Target, an ACT domain-containing protein from Adhaeribacter (possibly one domain of a longer chain): MSTKSQNNDLLKTPDETNQYIFVVESEDSLHISIRLYNIFSRRRIPVLDFQTSRLNGGERQRMLIIIEETKENVLKLQSQLLRQVEVITVNLFEPVSEKTGF
Starting binder, a nanobody, numbered sequentially along the chain: QVQLQESGGGLVQAGGSLRLSCAASGSTSGLNFYGWYRQAPGKQRELVAVIVNGRPFYADSVKGRFTISRDNAKNTVYLQMDSLRPEDTAVYYCNAMPLGGSGGEYWGQGTQVTVSS

The site lay mostly on the target's strands. Ile21, Val23, Leu64 and Phe93 gave it a greasy surface, Arg54 and Arg62 supplied positive charge, and Glu25 and Glu94 negative charge. In the starting binder, Phe57 of CDR2 covered Ile21, Phe93, Glu94 and Pro95, while framework Lys63 formed a salt bridge with Glu94. Framework Tyr37 and the CDR3 residues Asn95, Met97 and Glu105 gathered around Arg62, and Leu99, also in CDR3, lay against Gln51 and Leu64. None of these binders was made or tested; the structures are computed, and every effect on binding is a prediction.

The first step was G101Q, in CDR3. Gly101 had used its backbone to hydrogen-bond with the target's Ser53. Following G101Q, the binder–target complex was predicted to show unchanged binding, so the parent stayed as it was. Gln101 only grazed Ser53. The backbone hydrogen bond was gone at no visible cost, which suggests that it contributed little here.

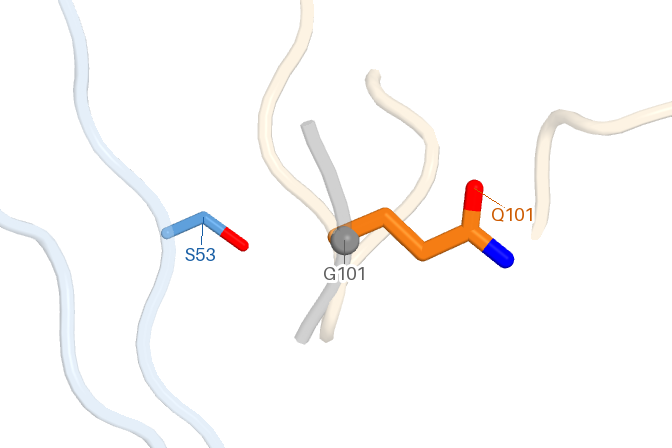
Close-up of G101Q beside the target's Ser53, with the old side chain in gray, the new one in orange and the target in blue. Only one of the repeated predictions is pictured each time, with dashes for its possible hydrogen bonds; the text goes by what most predictions agree on, which may be fewer bonds.

The next step, M97E, concerned a CDR3 methionine that lay against the target's Arg62. The interaction made by the M97E variant was predicted to lose strength against the parent, which was kept. The model gave no reliable placement for the variant, so its contacts could not be read. Evidently a negative charge introduced near Arg62 was not enough in itself; the contacts do not say why.

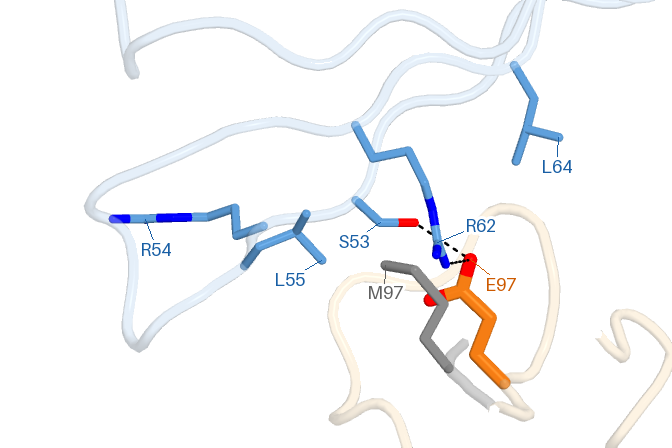
Close-up of M97E with the target's Ser53, Arg54, Leu55, Arg62 and Leu64.

Position 101 came up again with G101S, the parent still having the glycine whose backbone bonded to Ser53. Our model suggested that G101S did not affect recognition of the target, and the parent was retained. Ser101 made the same backbone hydrogen bond to Ser53. Its small side chain probably fitted without disturbing that contact.

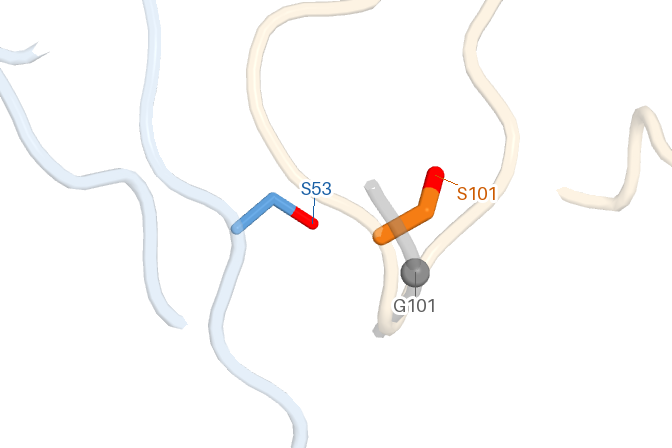
Close-up of G101S beside the target's Ser53.

N95A was the next replacement. Asn95, near the start of CDR3, had hydrogen-bonded to the target's Arg62. In the N95A variant, recognition of the target was predicted to be poorer than in the parent, which remained in place. No trustworthy pose emerged. The likely reason is that alanine's side chain cannot form hydrogen bonds, leaving Arg62 without that polar partner.

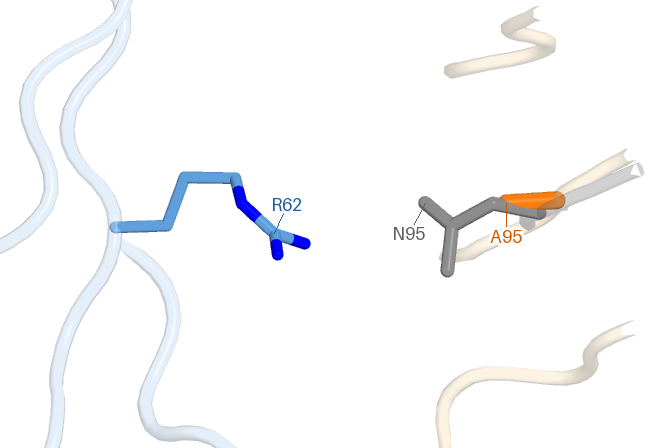
Close-up of N95A beside the target's Arg62.

The next step was G100L, in the middle of CDR3, where the backbone of Gly100 had hydrogen-bonded to the target's Ser53. The G100L change seemed, by prediction, to hurt, and the parent was kept. The variant's position on the target was uncertain. Leucine's bulk was probably hard to accommodate where glycine had none.

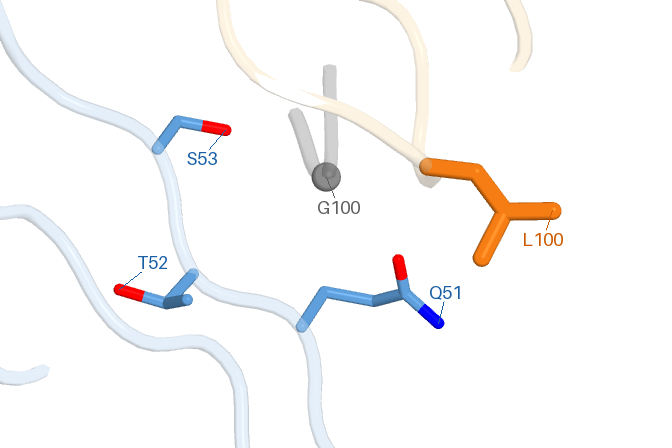
Close-up of G100L with the target's Gln51, Thr52 and Ser53.

E105K replaced a glutamate late in CDR3 that had formed a salt bridge with the target's Arg62. Following E105K, the complex was predicted to show impaired binding, and the parent was not changed. Again the model settled on no dependable pose. Lysine reverses the charge, so a likely explanation is that attraction to Arg62 gave way to repulsion.

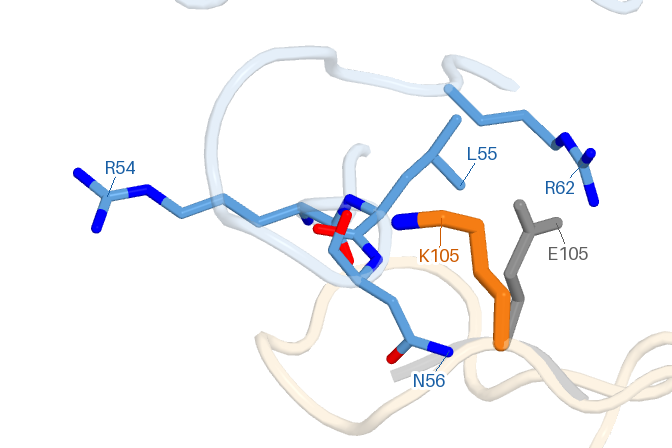
Close-up of E105K, laid onto the earlier design's pose, with the target's Arg54, Leu55, Asn56 and Arg62.

G100Y returned to the glycine whose backbone met Ser53, this time with a large aromatic residue. The interaction made by the G100Y variant was predicted to lose strength against the parent, which stayed. The variant's placement was too uncertain for its contacts to be trusted. As with leucine, the added size is the probable problem.

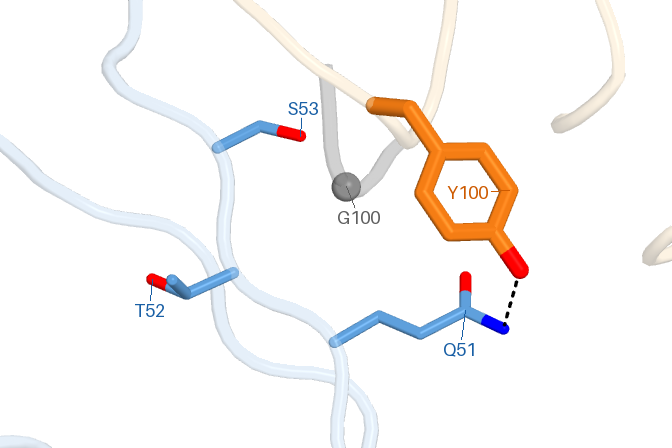
Close-up of G100Y in the starting binder, with the target's Gln51, Thr52 and Ser53.

The next step joined two replacements, R55Y in CDR2 and M97N in CDR3. Arg55 had hydrogen-bonded to the target's Gln19, and Met97 had lain against Arg62. Our model suggested that R55Y and M97N together enhanced recognition of the target, by a large margin, and this double variant became the parent. Tyr55 had no lasting contact with the target. Asn97 hydrogen-bonded to Ser53 and Arg62 and lay against Leu55, while Gly101 gained a backbone-to-backbone hydrogen bond with Arg54. The polar asparagine probably suited Ser53 and Arg62, but the two replacements were not separated, so neither can claim the gain.

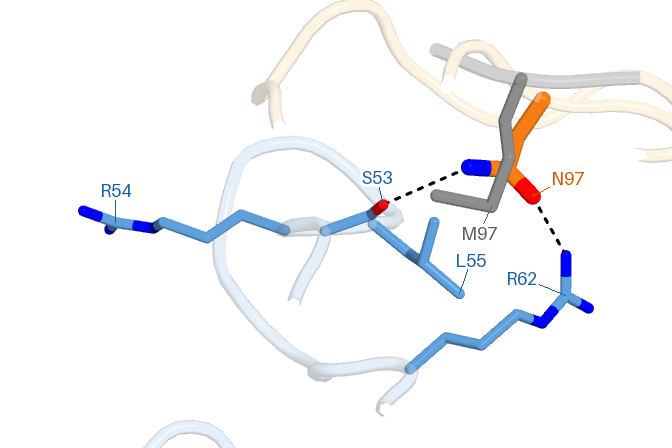
Close-up of M97N, one of the two replacements in this step, with the target's Ser53, Arg54, Leu55 and Arg62.

G100Y was then tried in the new parent, where the backbone of Gly100 still hydrogen-bonded to Ser53. In this G100Y variant, recognition of the target was predicted to be far poorer than in the parent, which was kept. Tyr100 held no stable contact with the target. The side chain's bulk again seems the likeliest cause, now with a heavier penalty.

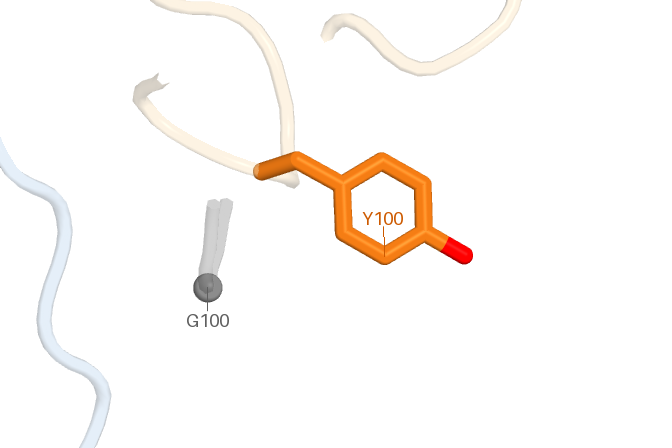
Close-up of G100Y in the Asn97 parent, with the old binder laid onto the new pose and no target residue close enough to be drawn.

F57W exchanged one CDR2 aromatic for another. Phe57 had covered the target's Ile21, Phe93, Glu94 and Pro95. The F57W change seemed to help, with a large predicted gain, and it was carried forward into the parent. Trp57 kept all four of those contacts and added Gln19, Tyr20 and Ile66. Its larger aromatic surface probably covered more of this largely greasy patch.

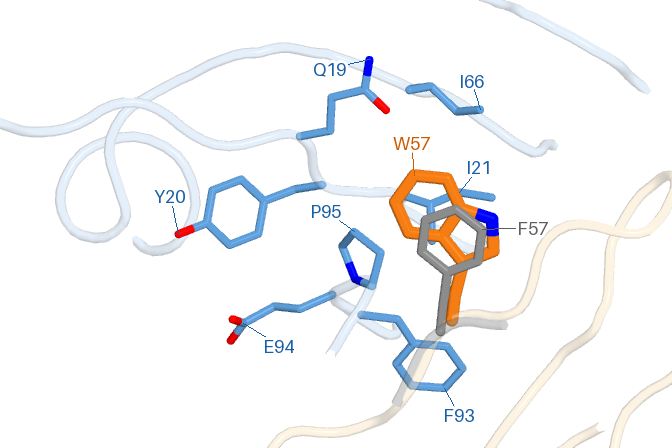
Close-up of F57W with the target's Gln19, Tyr20, Ile21, Ile66, Phe93, Glu94 and Pro95.

Next to that tryptophan, P56A replaced a CDR2 proline that had only a glancing contact with the target's Pro95. Following P56A, the complex was predicted to show severely impaired binding, so the parent held. Ala56 merely brushed Glu94. Elsewhere, Phe33 lost Leu64, Trp57 lost Ile66, and Tyr58 lost its backbone-to-backbone hydrogen bond with Glu94. The residue's own contacts were too slight to explain so large a drop; it may have come from these changes nearby.

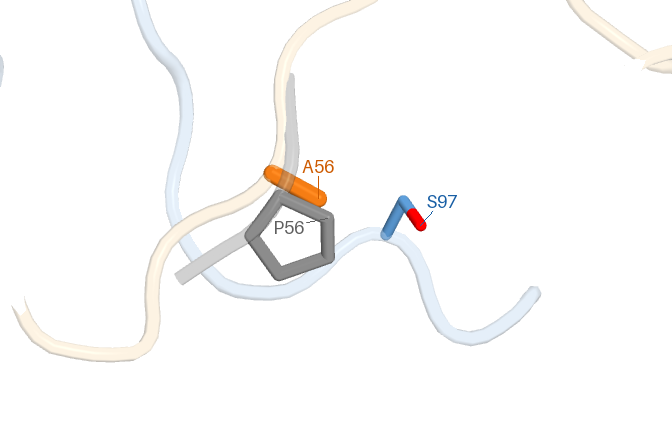
Close-up of P56A, with the old binder laid onto the new pose and the target's Ser97 drawn.

Two CDR3 replacements, N97Y and G104A, were made together. Asn97 had hydrogen-bonded to Ser53 and Arg62 and touched Leu55; Gly104 had only grazed Arg54 and Leu55. The interaction made by the double variant was predicted to lose much of its strength against the parent, which was retained. Tyr97 still lay against Ser53, Leu55 and Arg62, but without the hydrogen bonds, and Ala104 skimmed Asn56. Leu99 gained Gln51, and Gly103 gained backbone-to-backbone hydrogen bonds with Arg54 and Asn56. Against that, Phe33 lost Arg62, Tyr37 lost a hydrogen bond to Glu25, and Trp57 lost Ile66. Losing asparagine's polar contacts may have mattered, but the pair cannot be untangled.

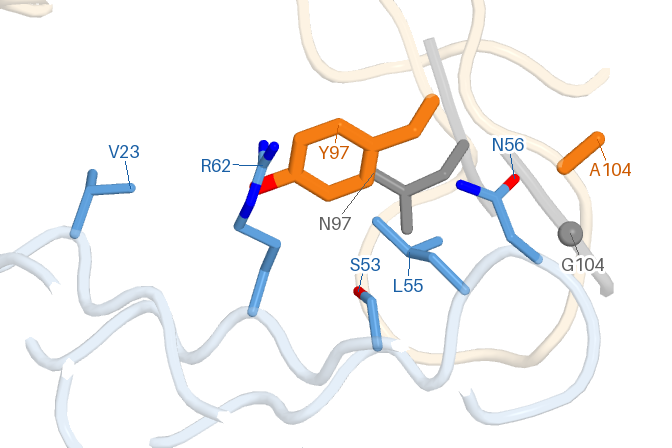
Close-up of N97Y and G104A with the target's Val23, Ser53, Leu55, Asn56 and Arg62.

W57Y tested another aromatic in CDR2. Trp57 had spread over Gln19, Tyr20, Ile21, Ile66, Phe93, Glu94 and Pro95. Our model suggested that W57Y strongly hindered recognition of the target, and the parent was kept. Tyr57 hydrogen-bonded to Gln19 and still covered Ile21, Phe93, Glu94 and Pro95, but it lost Tyr20 and Ile66. Leu99 gained Gln51, while Asn97 lost Leu55. The smaller ring probably left too much of the patch uncovered, and one new hydrogen bond did not make up for it.

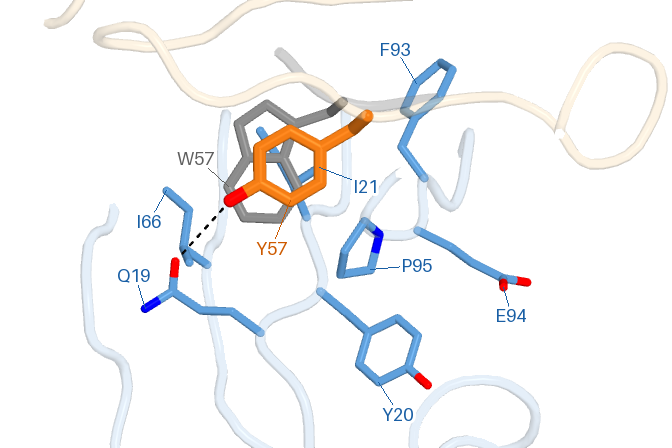
Close-up of W57Y with the target's Gln19, Tyr20, Ile21, Ile66, Phe93, Glu94 and Pro95.

The next step paired G100R with S102Q, both in CDR3. The backbone of Gly100 had hydrogen-bonded to Ser53 and to the backbone of Thr52, and Ser102 had lain against Arg54. In the double variant, recognition of the target was predicted to be far poorer than in the parent, which stayed. Neither Arg100 nor Gln102 kept a stable contact, and a new one between Lys63 and the target's Ser97 did not compensate. Arginine's bulk at position 100 is a likely contributor, though the share due to S102Q is unknown.

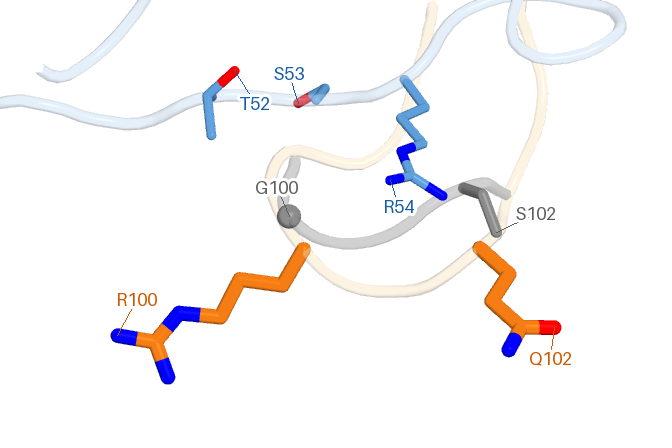
Close-up of G100R and S102Q with the target's Thr52, Ser53 and Arg54.

N97L put a greasy side chain where Asn97 had hydrogen-bonded to Ser53 and Arg62 and touched Leu55. The N97L change seemed to hurt, with a large predicted loss, and the parent was not altered. Leu97 reached only Arg62. Leu99 gained Gln51, but Phe33 lost Leu64, Trp57 lost Ile66, and Gly101 lost its backbone-to-backbone hydrogen bond with Arg54. Leucine cannot replace asparagine's side-chain hydrogen bonds, which is the probable reason.

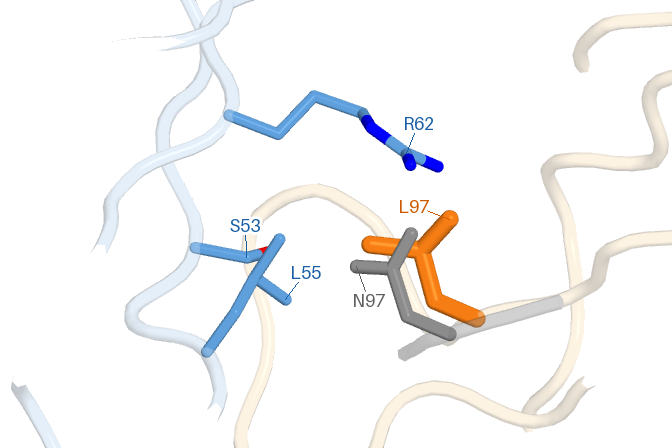
Close-up of N97L with the target's Ser53, Leu55 and Arg62.

L99I changed the shape of a CDR3 side chain but hardly its character. Leu99 had lain against the target's Leu64. Following L99I, the complex was predicted to show improved binding, a plain gain, and the variant became the parent. Ile99 touched both Gln51 and Leu64, and Val52 gained Ile21. Better greasy contact may be the reason, but the Gln51 contact alone is a weak explanation, since Leu99 had also gained it in variants that did badly.

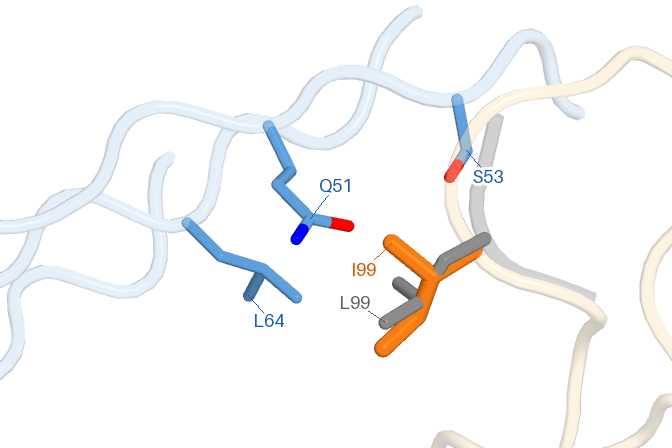
Close-up of L99I with the target's Gln51, Ser53 and Leu64.

G100Y was tried once more, now beside Ile99. The backbone of Gly100 had again hydrogen-bonded to Ser53 and to the backbone of Thr52. The interaction made by this G100Y variant was predicted to lose strength against the parent, which was kept. Tyr100 found no lasting contact. Ile99 lost Leu64, Gly101 lost its backbone-to-backbone hydrogen bond with Arg54, and Ser102 lost its contact with Arg54. A bulky residue here probably disturbed its neighbors as well.

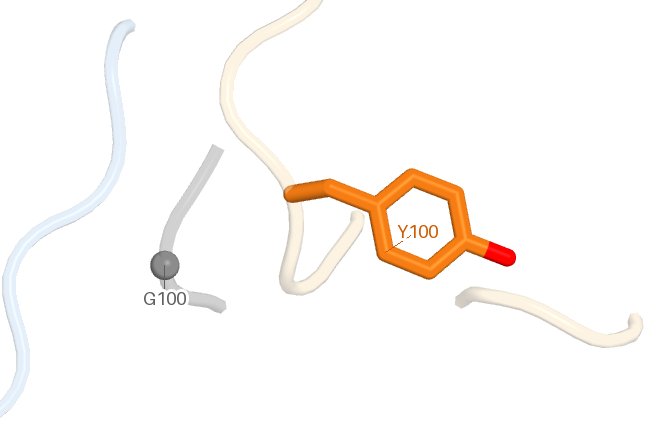
Close-up of G100Y in the Ile99 parent, with the old binder laid onto the new pose and no target residue close enough to be drawn.

I99R placed a long, charged side chain where Ile99 had touched Gln51 and Leu64. Our model suggested that I99R did not affect recognition of the target, and the parent stayed. Arg99 kept Gln51 but not Leu64. Asn32 and Asn53 gained hydrogen bonds to Gln51 and Asp49, and Gly100 gained a backbone-to-backbone one with Arg54. In exchange, Gly101 lost its own with Arg54, Ser102 lost Arg54, and Glu105 lost its salt bridge with Arg62. These gains and losses may roughly have cancelled.

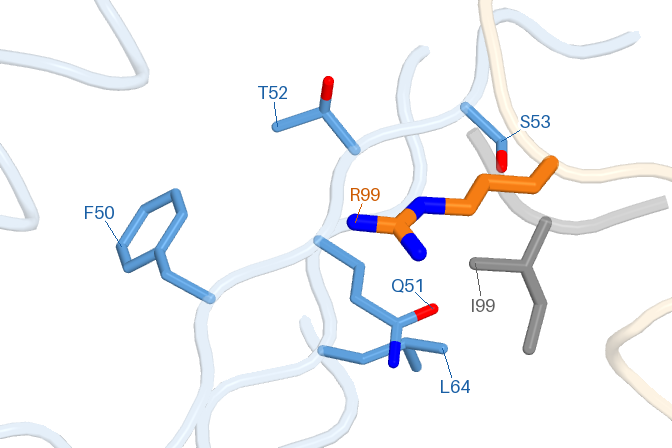
Close-up of I99R with the target's Phe50, Gln51, Thr52, Ser53 and Leu64.

The best design overall was therefore the parent carrying R55Y, M97N, F57W and L99I, with predicted binding far better than the starting binder's: QVQLQESGGGLVQAGGSLRLSCAASGSTSGLNFYGWYRQAPGKQRELVAVIVNGYPWYADSVKGRFTISRDNAKNTVYLQMDSLRPEDTAVYYCNANPIGGSGGEYWGQGTQVTVSS

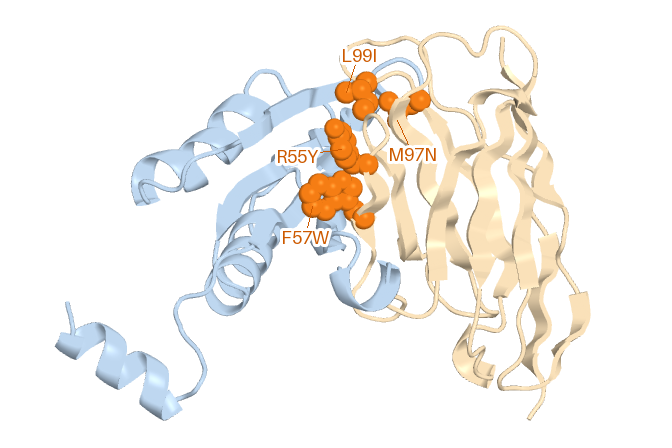
The whole final complex, with the target in pale blue, the binder in pale orange and the side chains that differ from the start as orange spheres.

For this target, the predictions favor a broad aromatic residue at position 57, over Ile21, Ile66, Phe93 and Pro95. Tryptophan did better than phenylalanine and tyrosine, each compared with it directly. They also favor keeping Pro56 beside it, although its own contacts do not show why.

Around Arg62, they favor polar or negatively charged partners in particular places: asparagine at 95 and glutamate at 105, where alanine and lysine respectively did worse. At 97, asparagine is the best supported choice. Glutamate failed there in the starting binder and leucine in a later parent; tyrosine also failed, though alongside G104A. The original gain from M97N came with R55Y, so its size remains uncertain, as does the value of Tyr55.

Position 100 should stay glycine: leucine and tyrosine were both unfavorable, as was arginine when paired with S102Q. Position 101 was more forgiving, accepting serine or glutamine in the starting binder. At 99, isoleucine was predicted to improve on leucine, yet arginine matched it, so a greasy side chain is an option there and not a requirement. What the predictions advise against is bulk at 100, a positive charge at 105, and giving up the hydrogen-bonding side chains at 95 and 97.